# Reshaping a minibinder against a colicin/pyocin immunity protein

The target was a colicin/pyocin immunity protein from Actinomycetes, or possibly one domain of it.

Target sequence: MELRPELCPPVVPAQSIAELCTAIETIEGLLERGESADAAIAAFNAGTDHAYTAHDFLTYWKSRDVEDFAIEAARPALPKVENVTRDELIEIVRRIQRADDDTDYYVLLLHTNVLHPRVTDLIFYPPPELANASPEDIVDAVLSYRPIAL

Starting minibinder, 82 residues: RKRFEDYNFKLIADNDIVEIYLEDIGLSITIERADDSTADVYVFIRDDDGTEYESSFRGSLDEDNNLKKLALRVLRFLLRRL

Here is the predicted structure of the unmutated complex.
Amino acid sequence: MELRPELCPPVVPAQSIAELCTAIETIEGLLERGESADAAIAAFNAGTDHAYTAHDFLTYWKSRDVEDFAIEAARPALPKVENVTRDELIEIVRRIQRADDDTDYYVLLLHTNVLHPRVTDLIFYPPPELANASPEDIVDAVLSYRPIAL
Amino acid sequence: RKRFEDYNFKLIADNDIVEIYLEDIGLSITIERADDSTADVYVFIRDDDGTEYESSFRGSLDEDNNLKKLALRVLRFLLRRL
Repeated sequence: MELRPELCPPVVPAQSIAELCTAIETIEGLLERGESADAAIAAFNAGTDHAYTAHDFLTYWKSRDVEDFAIEAARPALPKVENVTRDELIEIVRRIQRADDDTDYYVLLLHTNVLHPRVTDLIFYPPPELANASPEDIVDAVLSYRPIAL
Repeated sequence: RKRFEDYNFKLIADNDIVEIYLEDIGLSITIERADDSTADVYVFIRDDDGTEYESSFRGSLDEDNNLKKLALRVLRFLLRRL
């Protein structure tokens, strides 16, 4: 199934990736030398939709390359989309289970557009009744979630 | 400068199985080929309290039938999530 453009990862131009990578590496260098990076981080955040901290620049490498961090920074922090359908959510879950190159974006997209507070746990840490569940079963569990009201 | 490939993990692989171990965070991933286009992914986590969590899901293999490529994609996702 194809997803409508509003649900697809935004294309990030190569020039933007290169510029963001340079900025990230500059900030890393400042932090590693014990120099203040506050102004550089503020400038970086001002050009994005994000509010990254020094911790983010010191730890991103543990799970991704600098290009992946740059691409994330160029994309929306909270990709909310109107009227996301059950079939669209199923396709998003299917793409997450395929572990595509854009999996991080699809996880963020899913989390942003559903009520379930731990939706990715249903995919990677499912309860026994959802072990090896189809994308359809995962989405039905997500959509049946009722927040606890007190 | 540190890179993801410098992250300390152990990988054991052949044509039909990949095993990844990160003892520092108690993470073990086993991926077994089911057929030319799919694999079974098993995730095991032991937390600091000694509580064990185990789960599984079906992964897709790319056009190259590359089990190791799938394993590294799954590892990157889990490391970011955890």

In the starting model, the binder's fourth and fifth strands lay against a target loop carrying F124, Y125 and N132. The binder's helix faced target A99, T103 and F124 and the acidic D101, D104 and D121, while its N-terminal loop reached target W61 to R64.

All structures and binding outcomes here were computed, not measured. Each step made replacements in the binder's best version so far, called the baseline.

## Step 1: F77I, L78F and L79I

In the binder's helix, F77 rested on target T103, V107 and F124, while L78 grazed target F124 and L79 grazed target K62 and S63. With all three replaced, predicted affinity stayed about level, and the baseline was retained. The variant could not be placed reliably, so contacts offered no explanation.

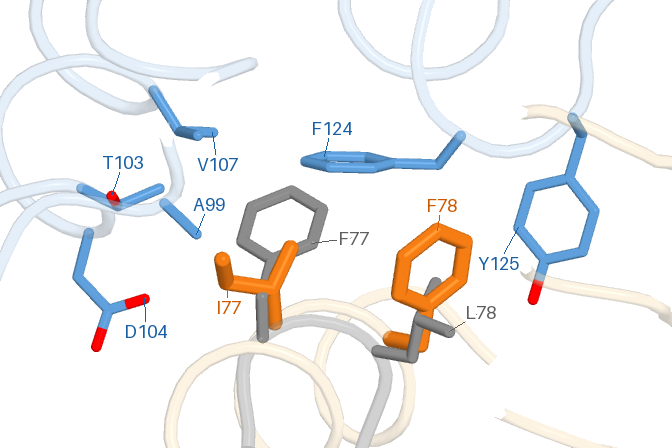
F77I and L78F, with old side chains gray, new ones orange, and target residues including T103, V107 and F124 blue. Dashes in these pictures mark polar contacts in a single prediction; only those that persist from model to model count as bonds in the text.

## Step 2: R73T

Helix residue R73 touched target A99 and formed a salt bridge with target D101. The predicted consequence of threonine was a large gain in binding, and the variant became the baseline.

T73 kept the A99 contact without the salt bridge. Elsewhere, binder F57 and the R58 backbone engaged target A131. A shorter side chain may have let the helix and neighboring strand settle more comfortably.

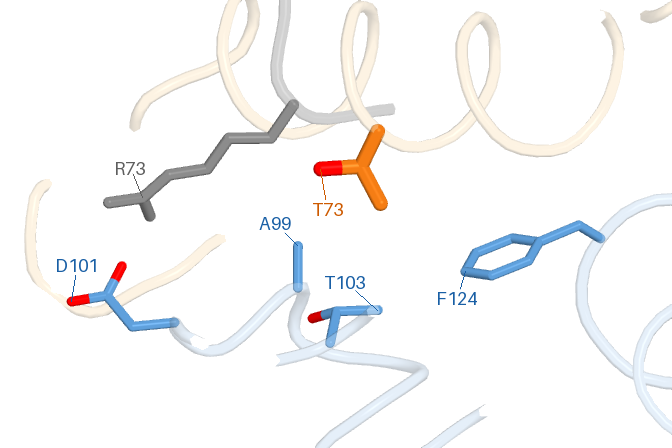
R73T beside target A99, D101, T103 and F124.

## Step 3: F57A, D62E and F77Y

Strand residue F57 lay against target F124, P126 and A131, loop residue D62 brushed target R98, and F77 met target T120 and F124. The computed call was sharply weaker binding, so the baseline stood. No dependable pose emerged, and the loss could not be assigned to any one replacement.

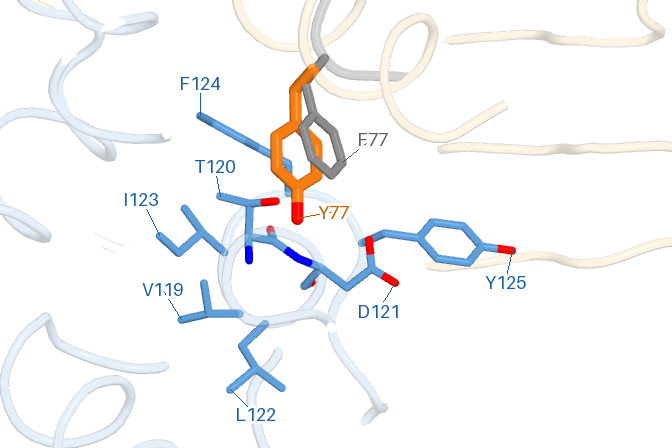
F77Y, laid onto the earlier pose, near target T120, D121 and F124.

## Step 4: I45W and R81V

I45, on the fourth strand, touched target Y125. R81, at the helix end, also touched it and paired with target D121, despite lying near the positive target R118. The variant was dropped, with much poorer predicted binding. Its placement was uncertain, leaving crowding by tryptophan and loss of the charge pair as possibilities.

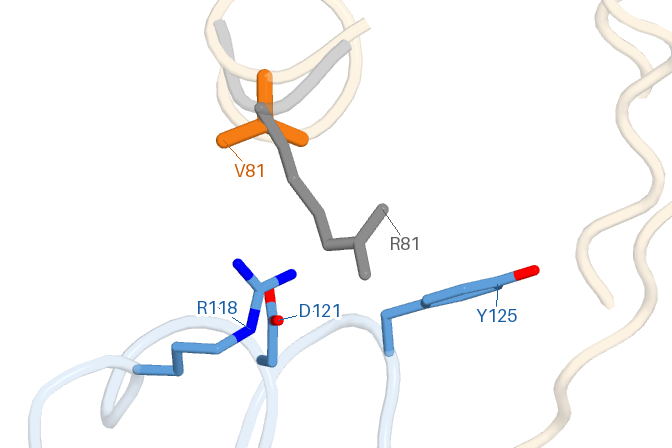
R81V with target R118, D121 and Y125.

## Step 5: E5G, R58L and S60L

Loop residue E5 had no lasting target contact. On the fifth strand, R58 made a backbone hydrogen bond to target A131, and S60 touched target R98. When the replacements were introduced, predicted binding improved, and all three were carried forward.

L60 spread across target R94, Q97, R98 and P135 and bonded backbone to backbone with Q97. L58 kept its bond and added contact with target N132. Arginine and glutamine have hydrocarbon stems that leucine can cover, which plausibly helped, although no replacement was tested alone.

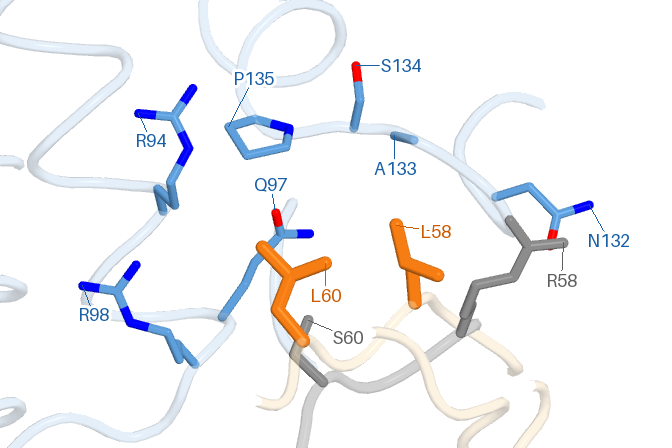
S60L and R58L among target R94, Q97, R98, N132 and P135.

## Step 6: L60S and T73R

These replacements restored two starting residues. L60 had covered the target patch around Q97, and T73 had touched target A99, T103 and F124. The modelled verdict was severe impairment, and the baseline stayed. There was no trustworthy pose, but the result agreed with the earlier preference for threonine over arginine.

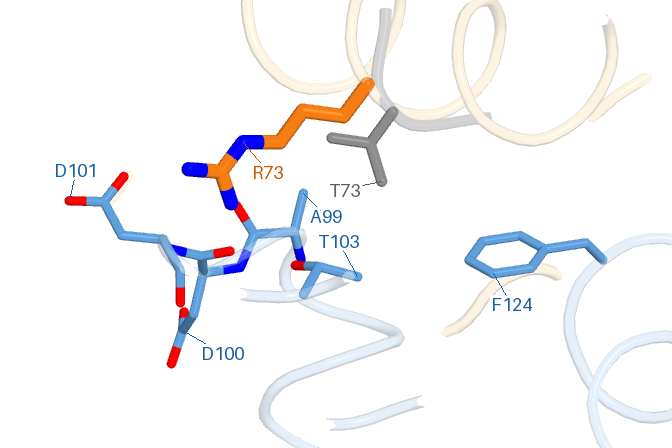
T73R, laid onto the earlier pose, near target A99, D101 and F124.

## Step 7: F4Y, K69A and R81L

Loop residue F4 touched target S63 and R64 and bonded to the target W61 backbone. On the helix, K69 contacted target A99 and paired with target D101, while R81 paired with target D121. Predicted affinity sank far below the baseline, and the variant was discarded.

Y4 still met S63 and R64, but A69 and L81 only skimmed the target. Removing positive charges opposite acidic residues was a likely cost.

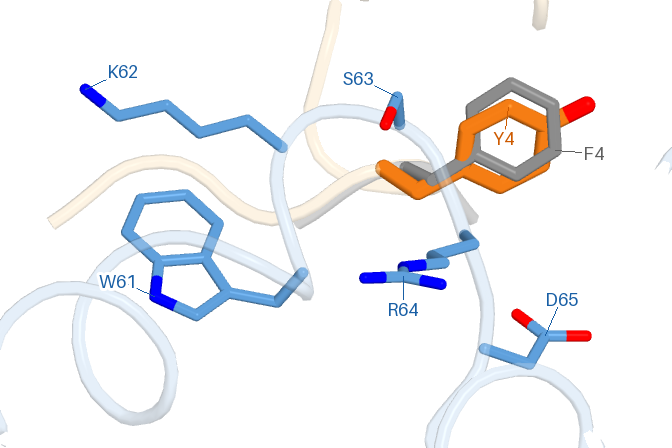
F4Y beside target W61, S63 and R64.

## Step 8: I31V and Y53S

I31, on the third strand, made no persistent target contact, and Y53, on the fifth, only grazed target Y125. The computed effect on complex formation was a gain, making this the baseline.

S53 formed a hydrogen bond with Y125, while V31 remained off the interface. Binder R3 also gained a salt bridge to target E32. Serine may have positioned its hydroxyl better than tyrosine could, though V31 might have contributed indirectly.

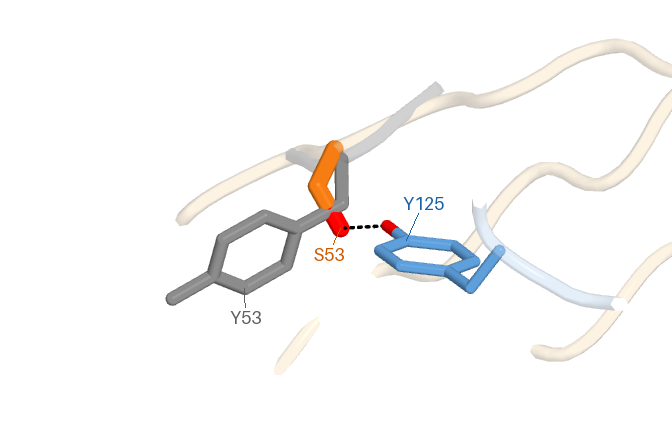
Y53S next to target Y125.

## Step 9: F4Y

F4, now replaced alone, touched target S63 and shared a backbone hydrogen bond with target W61. The prediction for binding was essentially flat, so F4 stayed. Y4 made the same contacts, suggesting that its hydroxyl added little and that the loss in step 7 came from K69A, R81L or both.

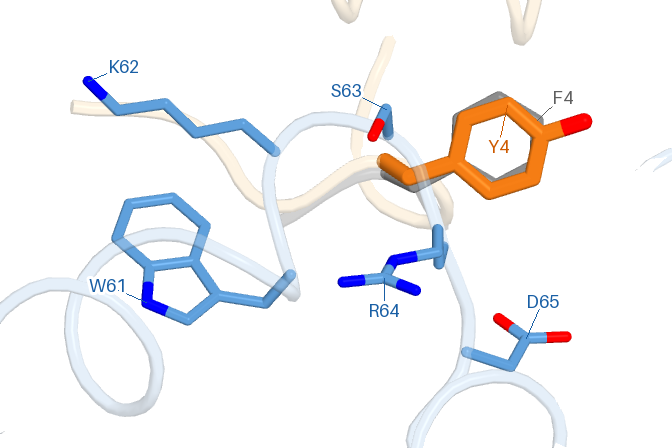
F4Y alongside target W61, K62 and S63.

## Step 10: K2E, F77L and R80T

Loop residue K2 brushed target W61 and K62. F77 sat among target T103, D104, V107, T120 and F124, and its helix neighbor R80 paired with D104. The variant was rejected, since it was predicted to bind far worse.

L77 reached only D104 and F124, T80 traded the salt bridge for a hydrogen bond to target S63, and E2 grazed target D65. Binder R3 also lost its salt bridges. Thinner packing and lost charge pairing could each have mattered.

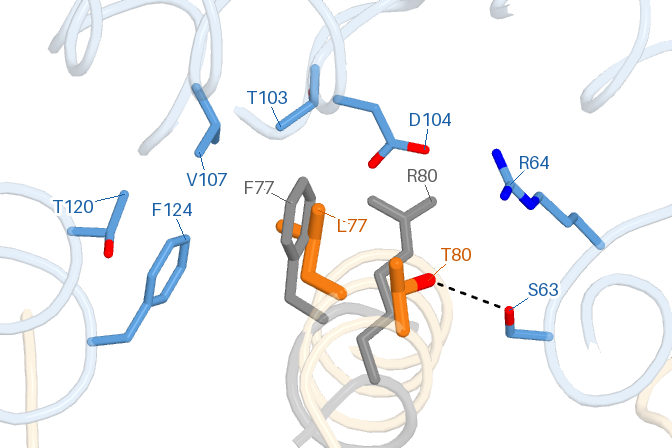
F77L and R80T with target S63, D104, V107 and F124.

## Step 11: R3F and L79G

Loop residue R3 paired with target E28 and E32 and leaned on target W61, while L79 touched target S63. With these replacements, modelled binding declined steeply, and neither was kept.

F3 met target K62 instead, and G79 had no steady contact. Phenylalanine cannot form salt bridges and glycine tends to destabilize helices, so either could have been responsible.

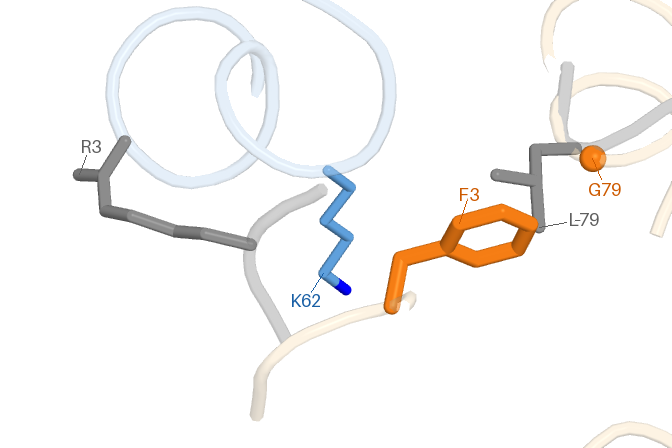
R3F and L79G near target K62, with the old binder laid onto the new pose.

## Step 12: I45Y and L58G

I45 rested on target Y125. L58 touched target A133 and used its backbone to bond with target Q97 and A131. The predicted verdict was impaired binding, leaving the baseline unchanged.

Y45 lost contact with Y125, as did binder S53 and S55, and G58 kept only the A131 bond. The larger ring may have disturbed the fit around Y125, while glycine may have loosened the strand.

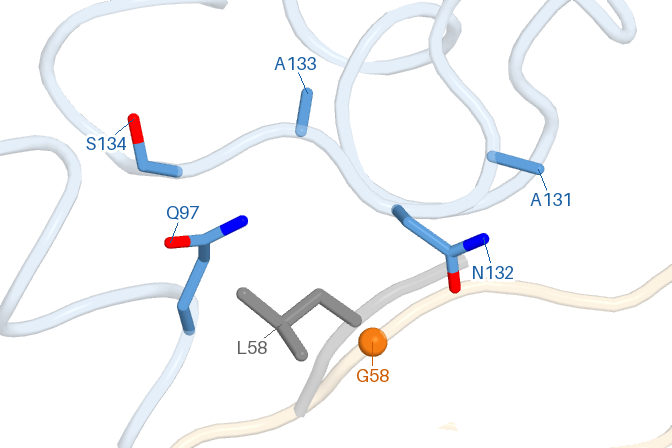
L58G with target Q97, A131 and A133.

## Step 13: R1K, L70Y and R76E

Terminal R1 touched target W61. On the helix, L70 met target A99 and R76 paired with target D104. Expected affinity fell below the baseline, so the variant was set aside.

K1 gained a salt bridge to target E32 as binder R3 lost its own, and Y70 bonded to the target Q97 backbone. E76, however, placed a negative charge near D104, and that repulsion may have outweighed the additions.

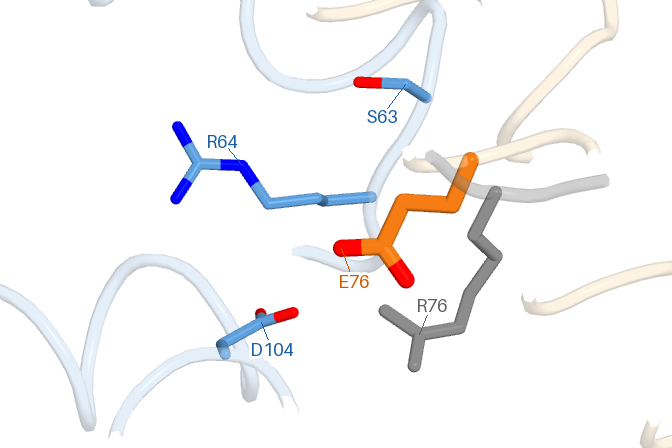
R76E near target S63, R64 and D104.

## Step 14: L60T, L79Y and R81H

L60 covered target R94, Q97, R98 and P135, L79 touched target S63, and R81 paired with target D121. The computed consequence was a large loss of binding, and the baseline held. Without a reliable pose, reduced nonpolar coverage and a lost charge pair remained conjectures.

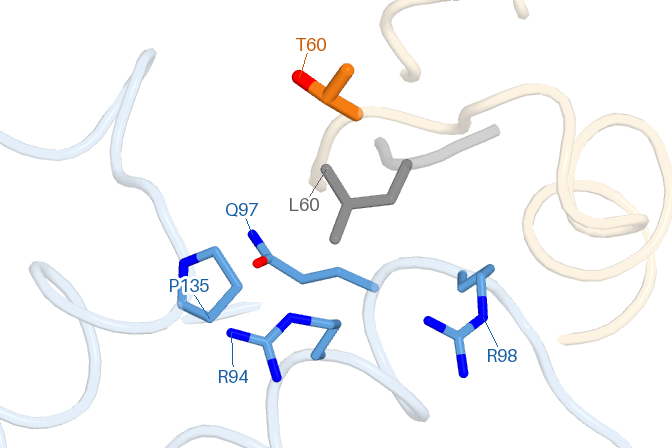
L60T, laid onto the earlier pose, with target R94, Q97, R98 and P135.

## Step 15: R3Y, L70M and L79Q

R3 engaged target E28, E32 and W61, while L70 and L79 touched target A99 and S63, respectively. Predicted binding was far down, and nothing was carried forward.

M70 added contact with target R98, but Y3 and Q79 made only glancing contacts. As in step 11, binder positions 3 and 79 changed together, so their likely costs could not be separated.

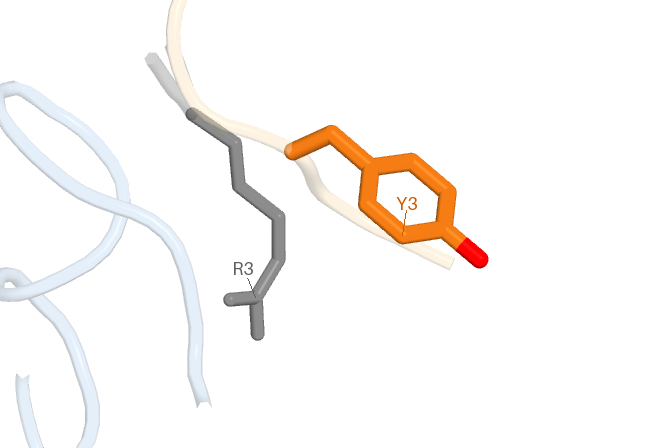
R3Y, with the old binder laid onto the new pose and no target residue close enough to draw.

## Step 16: E54Q

E54, on the fifth strand, lightly touched target Y125. The variant brought no clear predicted gain or loss and was not adopted. Q54 bonded to Y125 through its backbone, while binder R3 lost its pairing with target E32. The charge at this position seemed to matter little.

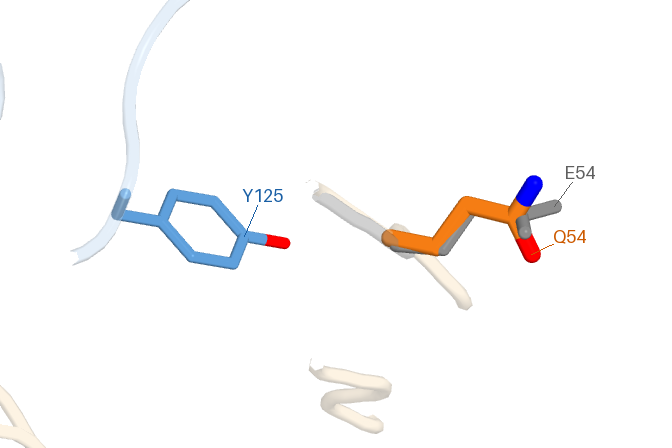
E54Q beside target Y125.

## Step 17: L58F and F77H

L58 engaged target Q97, A131 and A133, and F77 covered the target patch around T103, V107 and F124. Once both were replaced, predicted binding declined, so the baseline remained.

F58 touched target N132 but lost the backbone bonds, and H77 retained only F124. A shifted strand or the smaller, more polar ring could have explained the decline.

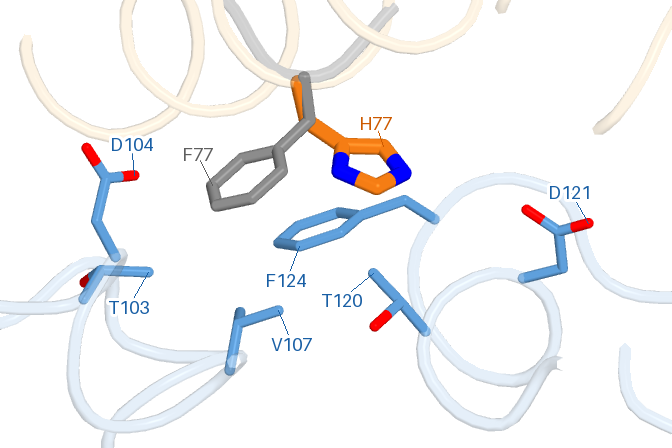
F77H among target T103, V107, T120 and F124.

## Step 18: S55A, F57A and L82Q

Strand residue S55 touched target Y125 and bonded to the target P126 backbone. F57 lay on target F124 and P126, and terminal L82 had no regular partner. The modelled verdict was improved binding, and the variant became the baseline.

The alanines preserved the packing, and Q82 stayed clear of the target. The backbones of binder S56 and A57 bonded to target N132, while binder L70 and L78 reached target F124 and Y125, respectively. Smaller side chains may have allowed a closer fit, despite lost bonds to target P126 and A131. F57A had also appeared in the large loss of step 3, so its context evidently mattered.

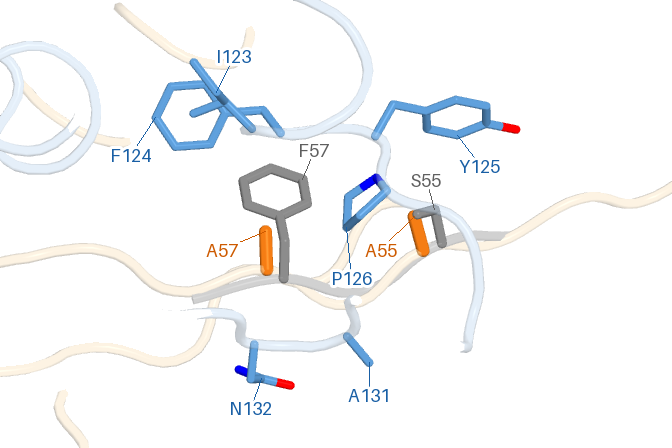
F57A and S55A against target F124, Y125, P126 and N132.

## Step 19: S56N

Strand residue S56 shared a backbone hydrogen bond with target N132. Predicted affinity stayed roughly level with the baseline, and serine was retained. N56 made the same bond, as might be expected for a contact that used no side chain.

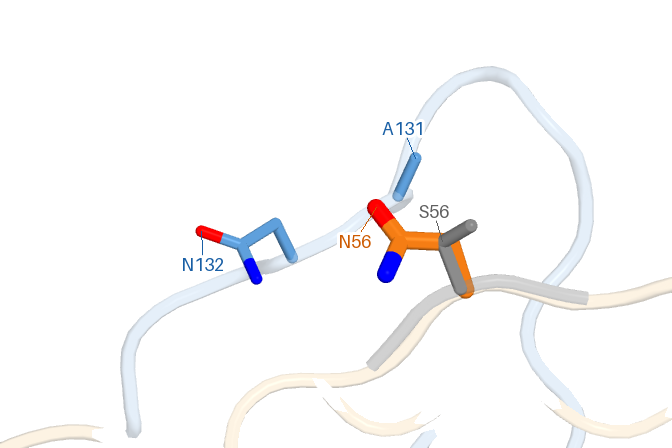
S56N near target A131 and N132.

## The resulting design

The best design came from step 18 and was predicted to bind far better than the start. It carried E5G, I31V, Y53S, S55A, F57A, R58L, S60L, R73T and L82Q.

Final sequence: RKRFGDYNFKLIADNDIVEIYLEDIGLSITVERADDSTADVYVFIRDDDGTESEASALGLLDEDNNLKKLALTVLRFLLRRQ

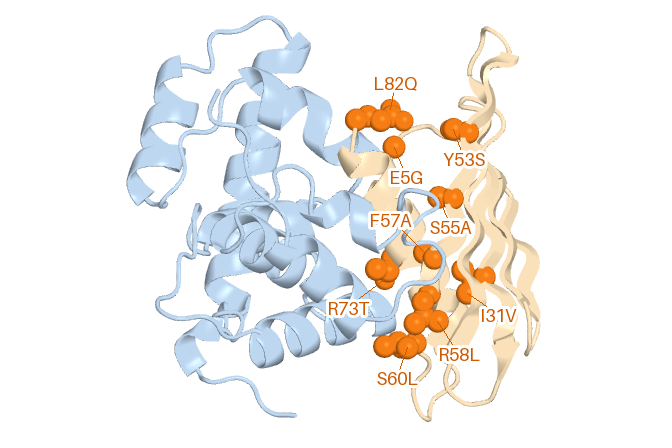
The final complex, with the target pale blue, the binder pale orange and side chains that differ from the start as orange spheres.

## What this target wanted from a binder

On the binder's helix, the predictions favored threonine over arginine at 73, facing target A99 and T103, the only gain traced to a single replacement. They also favored keeping K69, R76, R80 and R81 positive opposite the target's acidic residues. Phenylalanine suited position 77 beside target F124: a variant with isoleucine held level, while those with tyrosine, leucine or histidine fared worse, always alongside other changes.

On the strands, the predictions favored small residues at 53, 55 and 57 against target F124 to P126, isoleucine at 45 beside target Y125, and leucines at 58 and 60 near target A133 and R94 to R98. In the N-terminal loop, they favored R3 beside target E28 and W61.

The changes to avoid, inferred from combined replacements, were removing those positive charges, placing an acid near target D104, enlarging binder position 45, shrinking 60, and putting glycine or a polar side chain at 79.